# Mutating a minibinder against the Hook3 calponin-homology domain

Target, the calponin-homology domain of mouse Protein Hook homolog 3: VELCESLLTWIQTFNVDAPCQTAEDLTNGVVMSQVLQKIDPVYFDDNWLNRIKTEVGDNWRLKISNLKKILKGILDYNHEILGQQINDFTLPDVNLIGEHSDAAELGRMLQLILGCA

Starting binder, 68 residues: SLYYILKRMDKMLIELNELVKKIKASGDKKKAKAADKLVNVAFDYADDEDFEKFKKEFDKVMAIYNSL

The predicted pose of the binder on its target:
Amino acid sequence: VELCESLLTWIQTFNVDAPCQTAEDLTNGVVMSQVLQKIDPVYFDDNWLNRIKTEVGDNWRLKISNLKKILKGILDYNHEILGQQINDFTLPDVNLIGEHSDAAELGRMLQLILGCA
Amino acid sequence: SLYYILKRMDKMLIELNELVKKIKASGDKKKAKAADKLVNVAFDYADDEDFEKFKKEFDKVMAIYNSL
Repeated sequence: VELCESLLTWIQTFNVDAPCQTAEDLTNGVVMSQVLQKIDPVYFDDNWLNRIKTEVGDNWRLKISNLKKILKGILDYNHEILGQQINDFTLPDVNLIGEHSDAAELGRMLQLILGCA
Repeated sequence: SLYYILKRMDKMLIELNELVKKIKASGDKKKAKAADKLVNVAFDYADDEDFEKFKKEFDKVMAIYNSL
């Protein structure tokens, strides 16, 4: 919870165009995708961003779909751009994030985004 | 036109979740279970951008809904 709140504060510094007042706001992936584009707009370009659904509401399947795309983008970025491979045992559970708003798993996801910065 | 197909598919995914909600509300546990499984398959095809297979699964869920 404390890690997730610290990373939420860091996310807020990007001043993205989507709501990010609470950890719950992040669970649909929209803010995360916009932050990634600000970190590296050449890699996380508009074509990549177009695959992120913006009209998700409370629909957990749509949230998980976004989170899967974002996680894949993070893994590919680490491999292709940073020359790193993220350990499978440390991967966040996007199902817990999207379906249950799990703060610990969200924190793990946000740590990976920090690692792209 | 890939952009168009992606946006239409996103709208169909929203509709698909609404169909499942309606099937579950019917009280038919067997049809609800079948629809839930098909929706999961449809989402996998959508994530793979396999629009033809996605459409086939969408139509199966719609057929369950129409059978209520």

The site was strongly basic, with the target's Arg51, Lys53, Arg61, Lys68 and Lys69 accompanying a hydrophobic Leu62. Binder helix 1 ran past target Asn50, Arg51, Lys53, Asn59 and Leu62. Helix 2 met target Arg61, Leu62, Ser65 and Lys69, and the following loop reached back to Arg51.

All structures and outcomes here are computational predictions, and none comes from an assay. Mutations were always in the binder, and each design was built on and compared with the incumbent, the best design up to that point.

## 1. Asn40Gln and Asp47Tyr

On helix 2, Asn40 had hydrogen-bonded to target Arg61, while Asp47 had a hydrogen bond to target Ser65 and a salt bridge to Lys69. The design ranked far lower and could not be placed reliably on the target. Trading a small acid for a bulky ring may have hurt, but the two mutations were not separated.

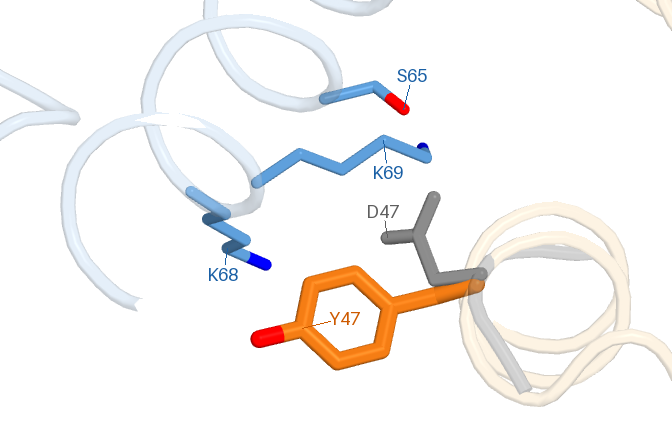
Asp47Tyr laid onto the earlier pose near target Ser65, Lys68 and Lys69, with the old side chain gray, the new one orange and target residues blue. Throughout, dashed lines are the polar contacts of just the one model drawn; only those that persist from model to model count as bonds in the text.

## 2. Leu2Arg and Lys7Ala

Early in helix 1, Leu2 had grazed target Arg51, and Lys7 target Asn50. Predicted binding was weaker. Neither replacement held a lasting contact. Binder Asp10 gained a salt bridge to target Arg51, but Leu13 left target Leu62 and Asp47 lost both its partners, suggesting that the interface had shifted.

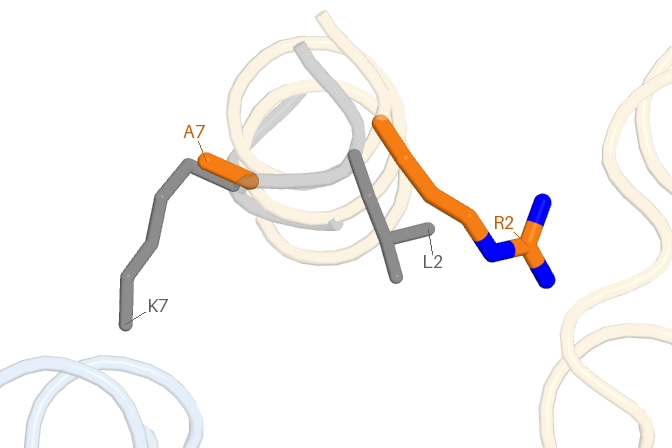
Lys7Ala and Leu2Arg, with the old binder laid onto the new pose and no target residue near enough to draw.

## 3. Leu6Glu and Asn40Trp

Leu6, on helix 1, had rested against target Arg51, and Asn40 had hydrogen-bonded to target Arg61. The result was a large predicted loss, with no dependable binding geometry. Lost hydrophobic packing at position 6 or crowding by tryptophan at 40 could have been responsible.

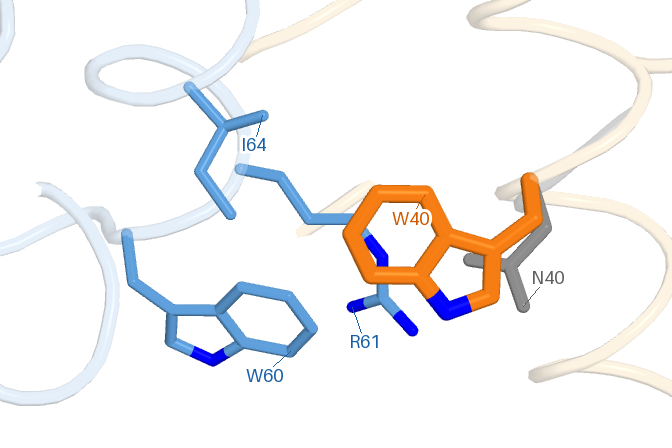
Asn40Trp laid onto the earlier pose, beside target Trp60, Arg61 and Ile64.

## 4. Asn17Leu and Asn40Asp

Both asparagines had made hydrogen bonds, Asn17 from helix 1 to target Asn59 and Asn40 to target Arg61. Predicted affinity was higher, and this design became the incumbent. Leu17 lay against target Asn59 and Leu62, while Asp40 formed a salt bridge with Arg61. Either the added hydrophobic cover or the charge pairing could explain the gain.

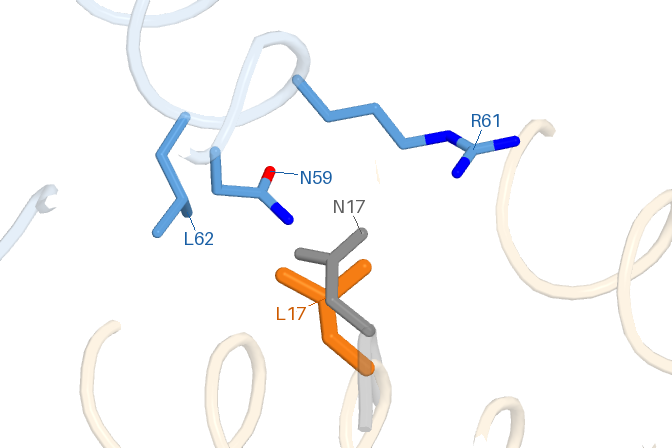
Asn17Leu with target Asn59, Arg61 and Leu62.

## 5. Leu2Tyr and Phe43Gln

Leu2 had only brushed target Arg51, whereas Phe43, on helix 2, had pressed against target Arg61 and Leu62. Predicted binding was much weaker, and no convincing complex emerged. The likelier cause was replacing a broad nonpolar ring with a polar amide, though Tyr2 may have contributed.

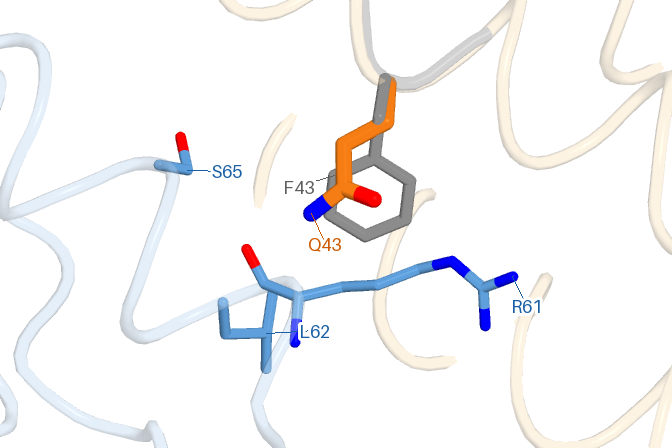
Phe43Gln laid onto the earlier pose, near target Arg61, Leu62 and Ser65.

## 6. Leu2Asp and Leu17Gln

Leu2 had sat at the fringe by target Arg51, and Leu17 had covered target Asn59 and Leu62. This design ranked far lower. Asp2 found no regular partner. Gln17 hydrogen-bonded to target Asn59 and Arg61 but gave up Leu62. New hydrogen bonds must repay the cost of displacing water, so they may have been a poor exchange for hydrophobic contact.

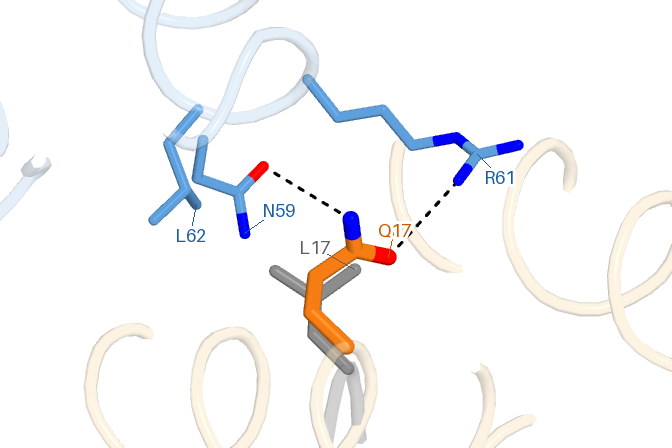
Leu17Gln with target Asn59, Arg61 and Leu62.

## 7. Phe43Leu and Glu49Arg

Phe43 had leaned on target Arg61 and Leu62, and Glu49, in the binder's loop, had paired with target Arg51. Together the mutations were predicted to be very harmful, leaving the binder's placement uncertain. Arg49 would probably repel the basic site, and leucine offers less packing surface than phenylalanine.

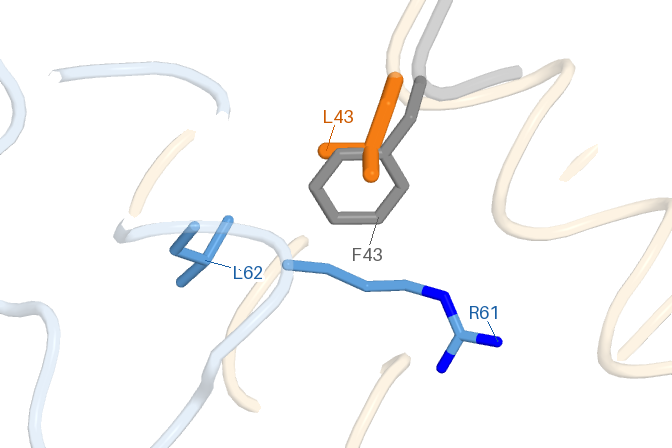
Phe43Leu with target Arg61 and Leu62.

## 8. Asp36Gln and Asp47Gln

On helix 2, Asp36 had formed a salt bridge with target Arg61, and Asp47 had touched and hydrogen-bonded to target Ser65. Predicted affinity was far lower. With no trustworthy structure to inspect, plausible causes were the removal of two negative charges and a poorer fit of the longer side chains.

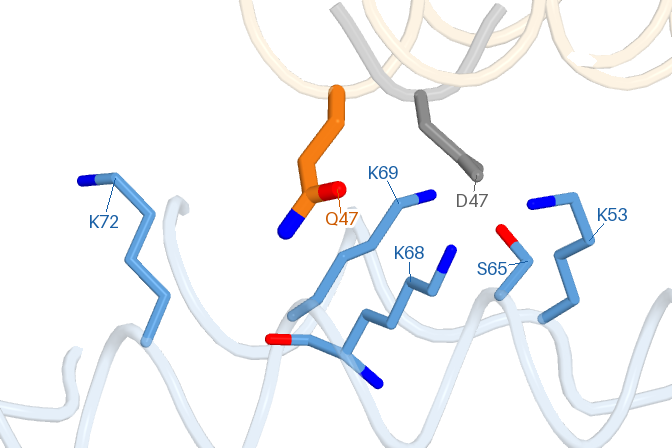
Asp47Gln with target residues including Ser65, Lys68 and Lys69.

## 9. Ile14Tyr and Asp44Glu

Ile14, on helix 1, had made only glancing contact with target Glu55 and Leu62, as had Asp44, on helix 2, with target Lys68. The pair gave a predicted gain and was carried forward. Tyr14 nestled against target Lys53, Glu55 and Leu62 and hydrogen-bonded to the Glu55 backbone. Glu44 had no consistent contact, so the tyrosine's ring and hydroxyl were the likelier, though unproven, explanation.

Elsewhere, binder Tyr3 moved from target Asn50 to Asn47 and Arg51, Lys7 reached target Arg51, and Leu17 left target Asn59.

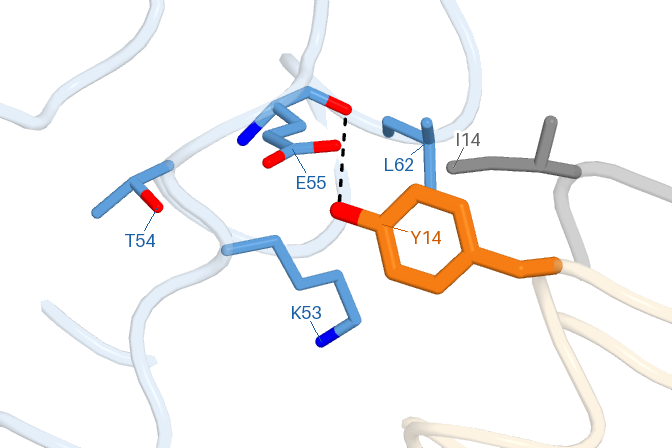
Ile14Tyr with target Lys53, Thr54, Glu55 and Leu62.

## 10. Asp47Thr and Glu49Ile

In the new incumbent, Asp47 hydrogen-bonded to target Ser65 and paired with Lys68, while Glu49 bridged target Arg51 and Lys69. The mutant ranked far lower and had no well-defined binding mode. Neither replacement could form a salt bridge, which probably left this basic patch poorly matched.

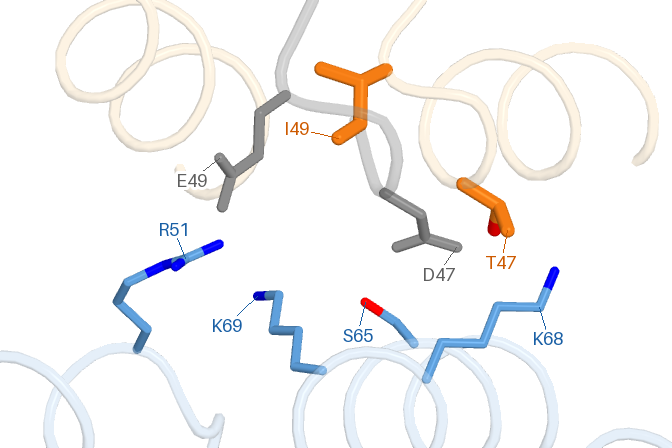
Asp47Thr and Glu49Ile with target Arg51, Ser65, Lys68 and Lys69.

## 11. Asp40Ala and Glu49Leu

Asp40 had paired with target Arg61, and Glu49 with target Arg51 and Lys69. A large predicted loss followed, without a reliable complex. Making both side chains nonpolar presumably removed attraction at two separate parts of the site.

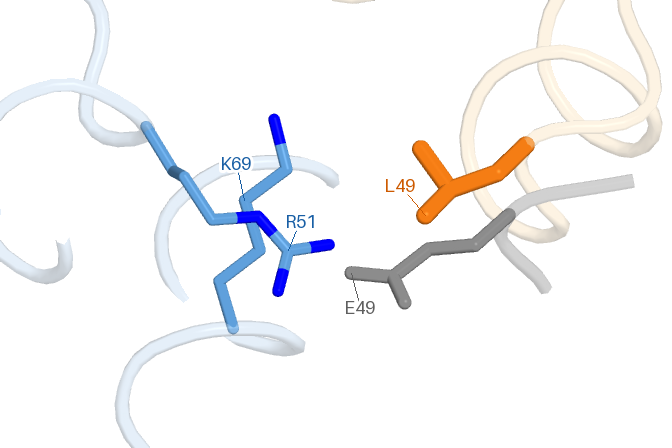
Glu49Leu with target Arg51 and Lys69.

## 12. Tyr3Leu and Phe43Trp

Tyr3 had lain against target Asn47 and Arg51, and Phe43 against target Arg61 and Leu62. Predicted binding was weaker. Trp43 kept both neighbours and added a hydrogen bond to target Ser65, while Leu3 retained only target Asn47. Binder Lys7 lost target Arg51 and the Asn50 backbone, and Asp36 lost its bridge to target Arg61. Either change in size may have disturbed how the helices sat.

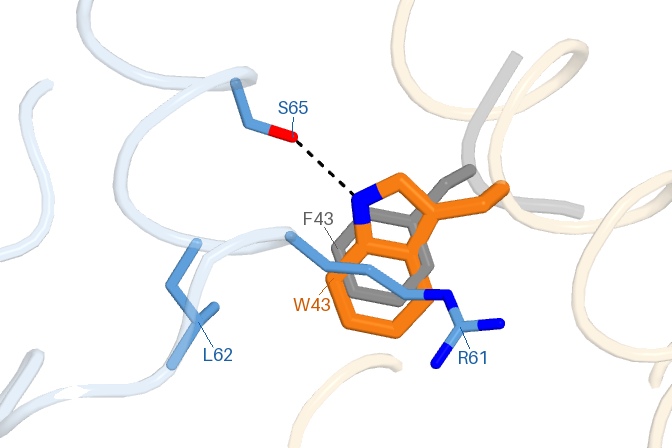
Phe43Trp with target Arg61, Leu62 and Ser65.

## 13. Leu13Ile and Asp47Tyr

Leu13, on helix 1, had just reached target Lys53, and Asp47 had engaged target Ser65 and Lys68. The design ranked lower. Ile13 settled against target Lys53 and Leu17 regained target Asn59, but binder Tyr3 and Leu6 lost their packing. Tyr47 lay along target Lys68 and Lys69, which perhaps failed to make up for the aspartate's hydrogen bond and salt bridge.

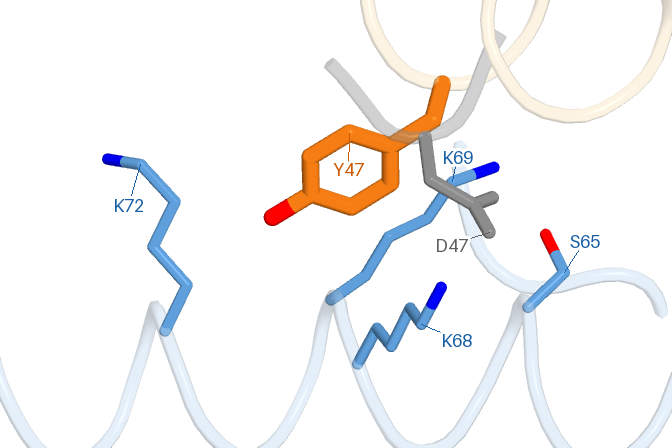
Asp47Tyr with target Ser65, Lys68, Lys69 and Lys72.

## 14. Tyr3Phe and Leu6Arg

Both original residues had contacted target Arg51, and Tyr3 also met target Asn47. The combination was predicted to be harmful. Phe3 held no steady contact, and Arg6 placed its positive charge against target Arg51. Repulsion there may explain why binder Lys7 and Asp10 also lost that arginine, with Lys7 releasing the target's Asn50 backbone too.

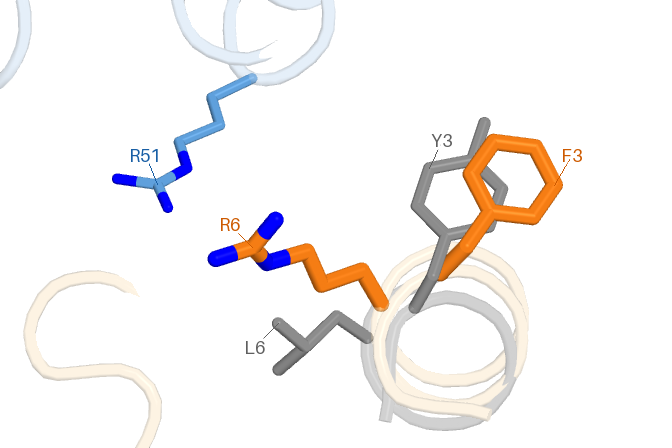
Tyr3Phe and Leu6Arg near target Arg51, with the old binder laid onto the new pose.

## 15. Val20Leu and Glu49Asp

Val20, on helix 1, had lacked a regular target partner, while Glu49 had bridged target Arg51 and Lys69. This design ranked higher and became the incumbent. Asp49 kept both salt bridges, Leu20 skimmed target Arg61, and binder Tyr3 left target Arg51. A shorter acid might lose less freedom on binding, but the contacts did not clearly explain the gain.

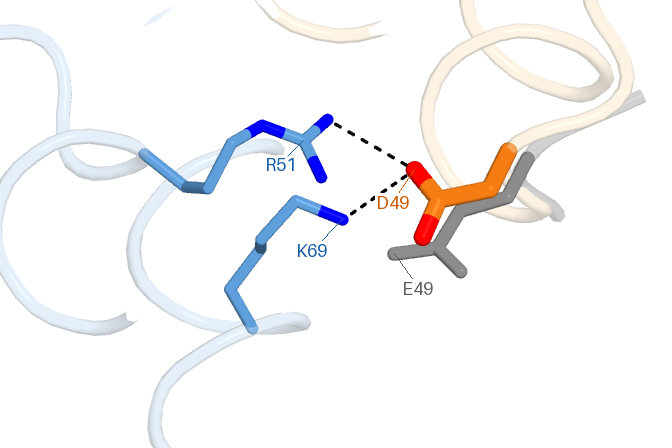
Glu49Asp with target Arg51 and Lys69.

## 16. Asp40Gln and Asp47Asn

Asp40 had paired with target Arg61, and Asp47 with target Lys68 while hydrogen-bonding to Ser65. Predicted affinity was essentially unchanged, so the incumbent stayed. Gln40 hydrogen-bonded to target Arg61, and the binder's new Asn47 kept the Ser65 bond and the packing against Lys68. Polar contacts apparently sufficed here without the charges, which also cast suspicion on Tyr47 in design 1.

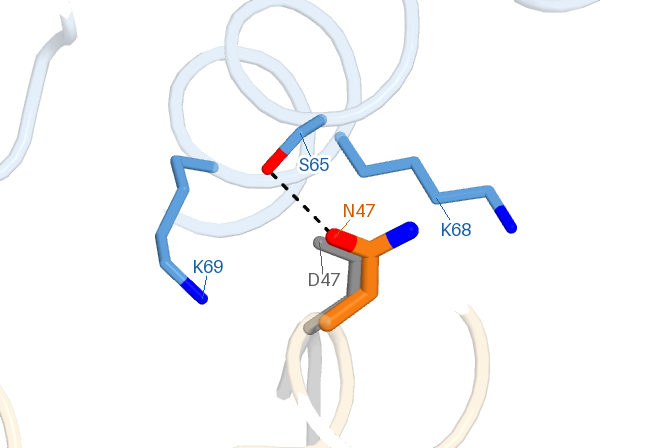
Asp47Asn with target Ser65, Lys68 and Lys69.

## 17. Asp10Arg and Leu17Phe

From helix 1, Asp10 had formed salt bridges with target Arg51 and Lys53, and Leu17 had touched target Leu62. Predicted binding was far weaker, and no credible arrangement was found. Reversing a charge between two basic residues was the obvious suspect, although the larger Phe17 might also have fitted badly.

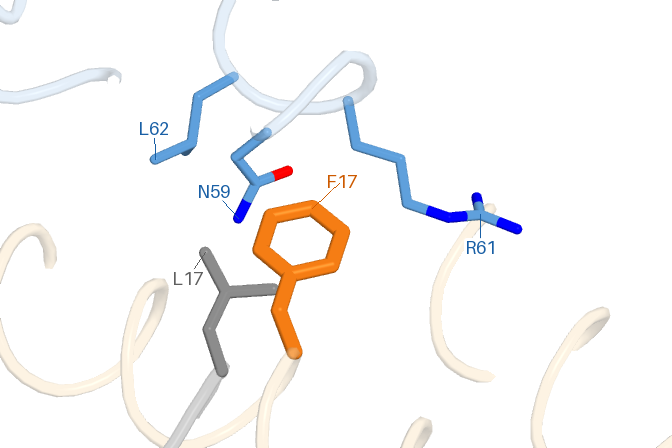
Leu17Phe with target Asn59, Arg61 and Leu62.

## 18. Tyr14Gln and Phe43Glu

Both rings had rested on target Leu62, with Tyr14 also meeting target Lys53 and Glu55, and Phe43 target Arg61. The design ranked far lower, with its docking unresolved. Even on this basic surface, an extra acid seemingly could not replace the lost aromatic packing.

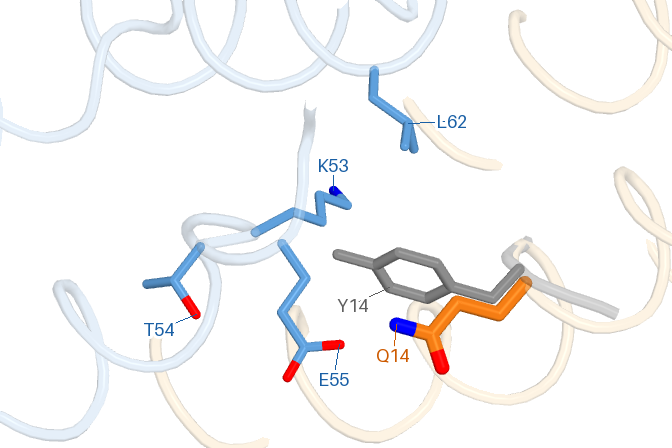
Tyr14Gln laid onto the earlier pose, near target Lys53, Thr54, Glu55 and Leu62.

## The final design and what the target wants

Design 15 was the best overall and ranked far higher than the start, with a confidently predicted interface. It carried Ile14Tyr, Asn17Leu, Val20Leu, Asn40Asp, Asp44Glu and Glu49Asp.

Final sequence: SLYYILKRMDKMLYELLELLKKIKASGDKKKAKAADKLVDVAFEYADDDDFEKFKKEFDKVMAIYNSL

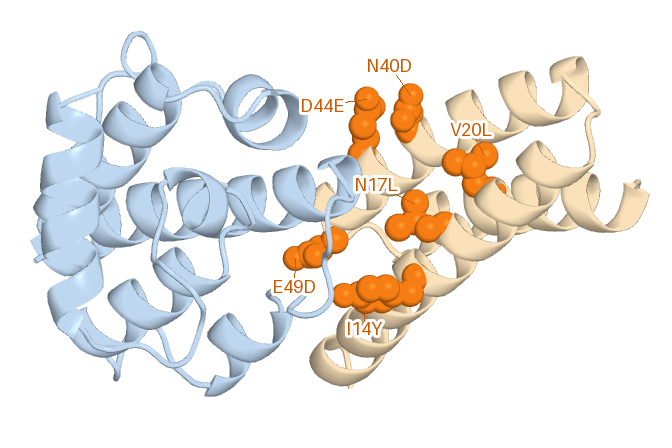
The final complex, with the target pale blue, the binder pale orange and side chains that differ from the start as orange spheres.

Because mutations came in pairs, preferences at single positions remain inferences. The predictions favored a hydrophobic cluster around target Leu62, built from binder Tyr14, Leu17 and Phe43, with Val39 against neighbouring target Arg61. Tyrosine seemed to suit position 14 because it could both pack and hydrogen-bond to the target backbone.

Around that cluster, they favored acids facing the target's bases: binder Asp10 toward Arg51 and Lys53, Asp36 toward Arg61, and Asp49 toward Arg51 and Lys69. Charge appeared less essential at binder positions 40 and 47, where Gln40 and Asn47 together preserved hydrogen bonding and were predicted to be harmless. At the start of helix 1, keeping Tyr3, Leu6 and Lys7 was preferred.

The predictions disfavored designs with arginine at binder positions 6, 10 or 49, nonpolar residues at 49, or tyrosine, threonine or glutamine at 47. They also disfavored glutamine or glutamate within the hydrophobic cluster, and both smaller and larger substitutes for Phe43, even when a substitute added a hydrogen bond.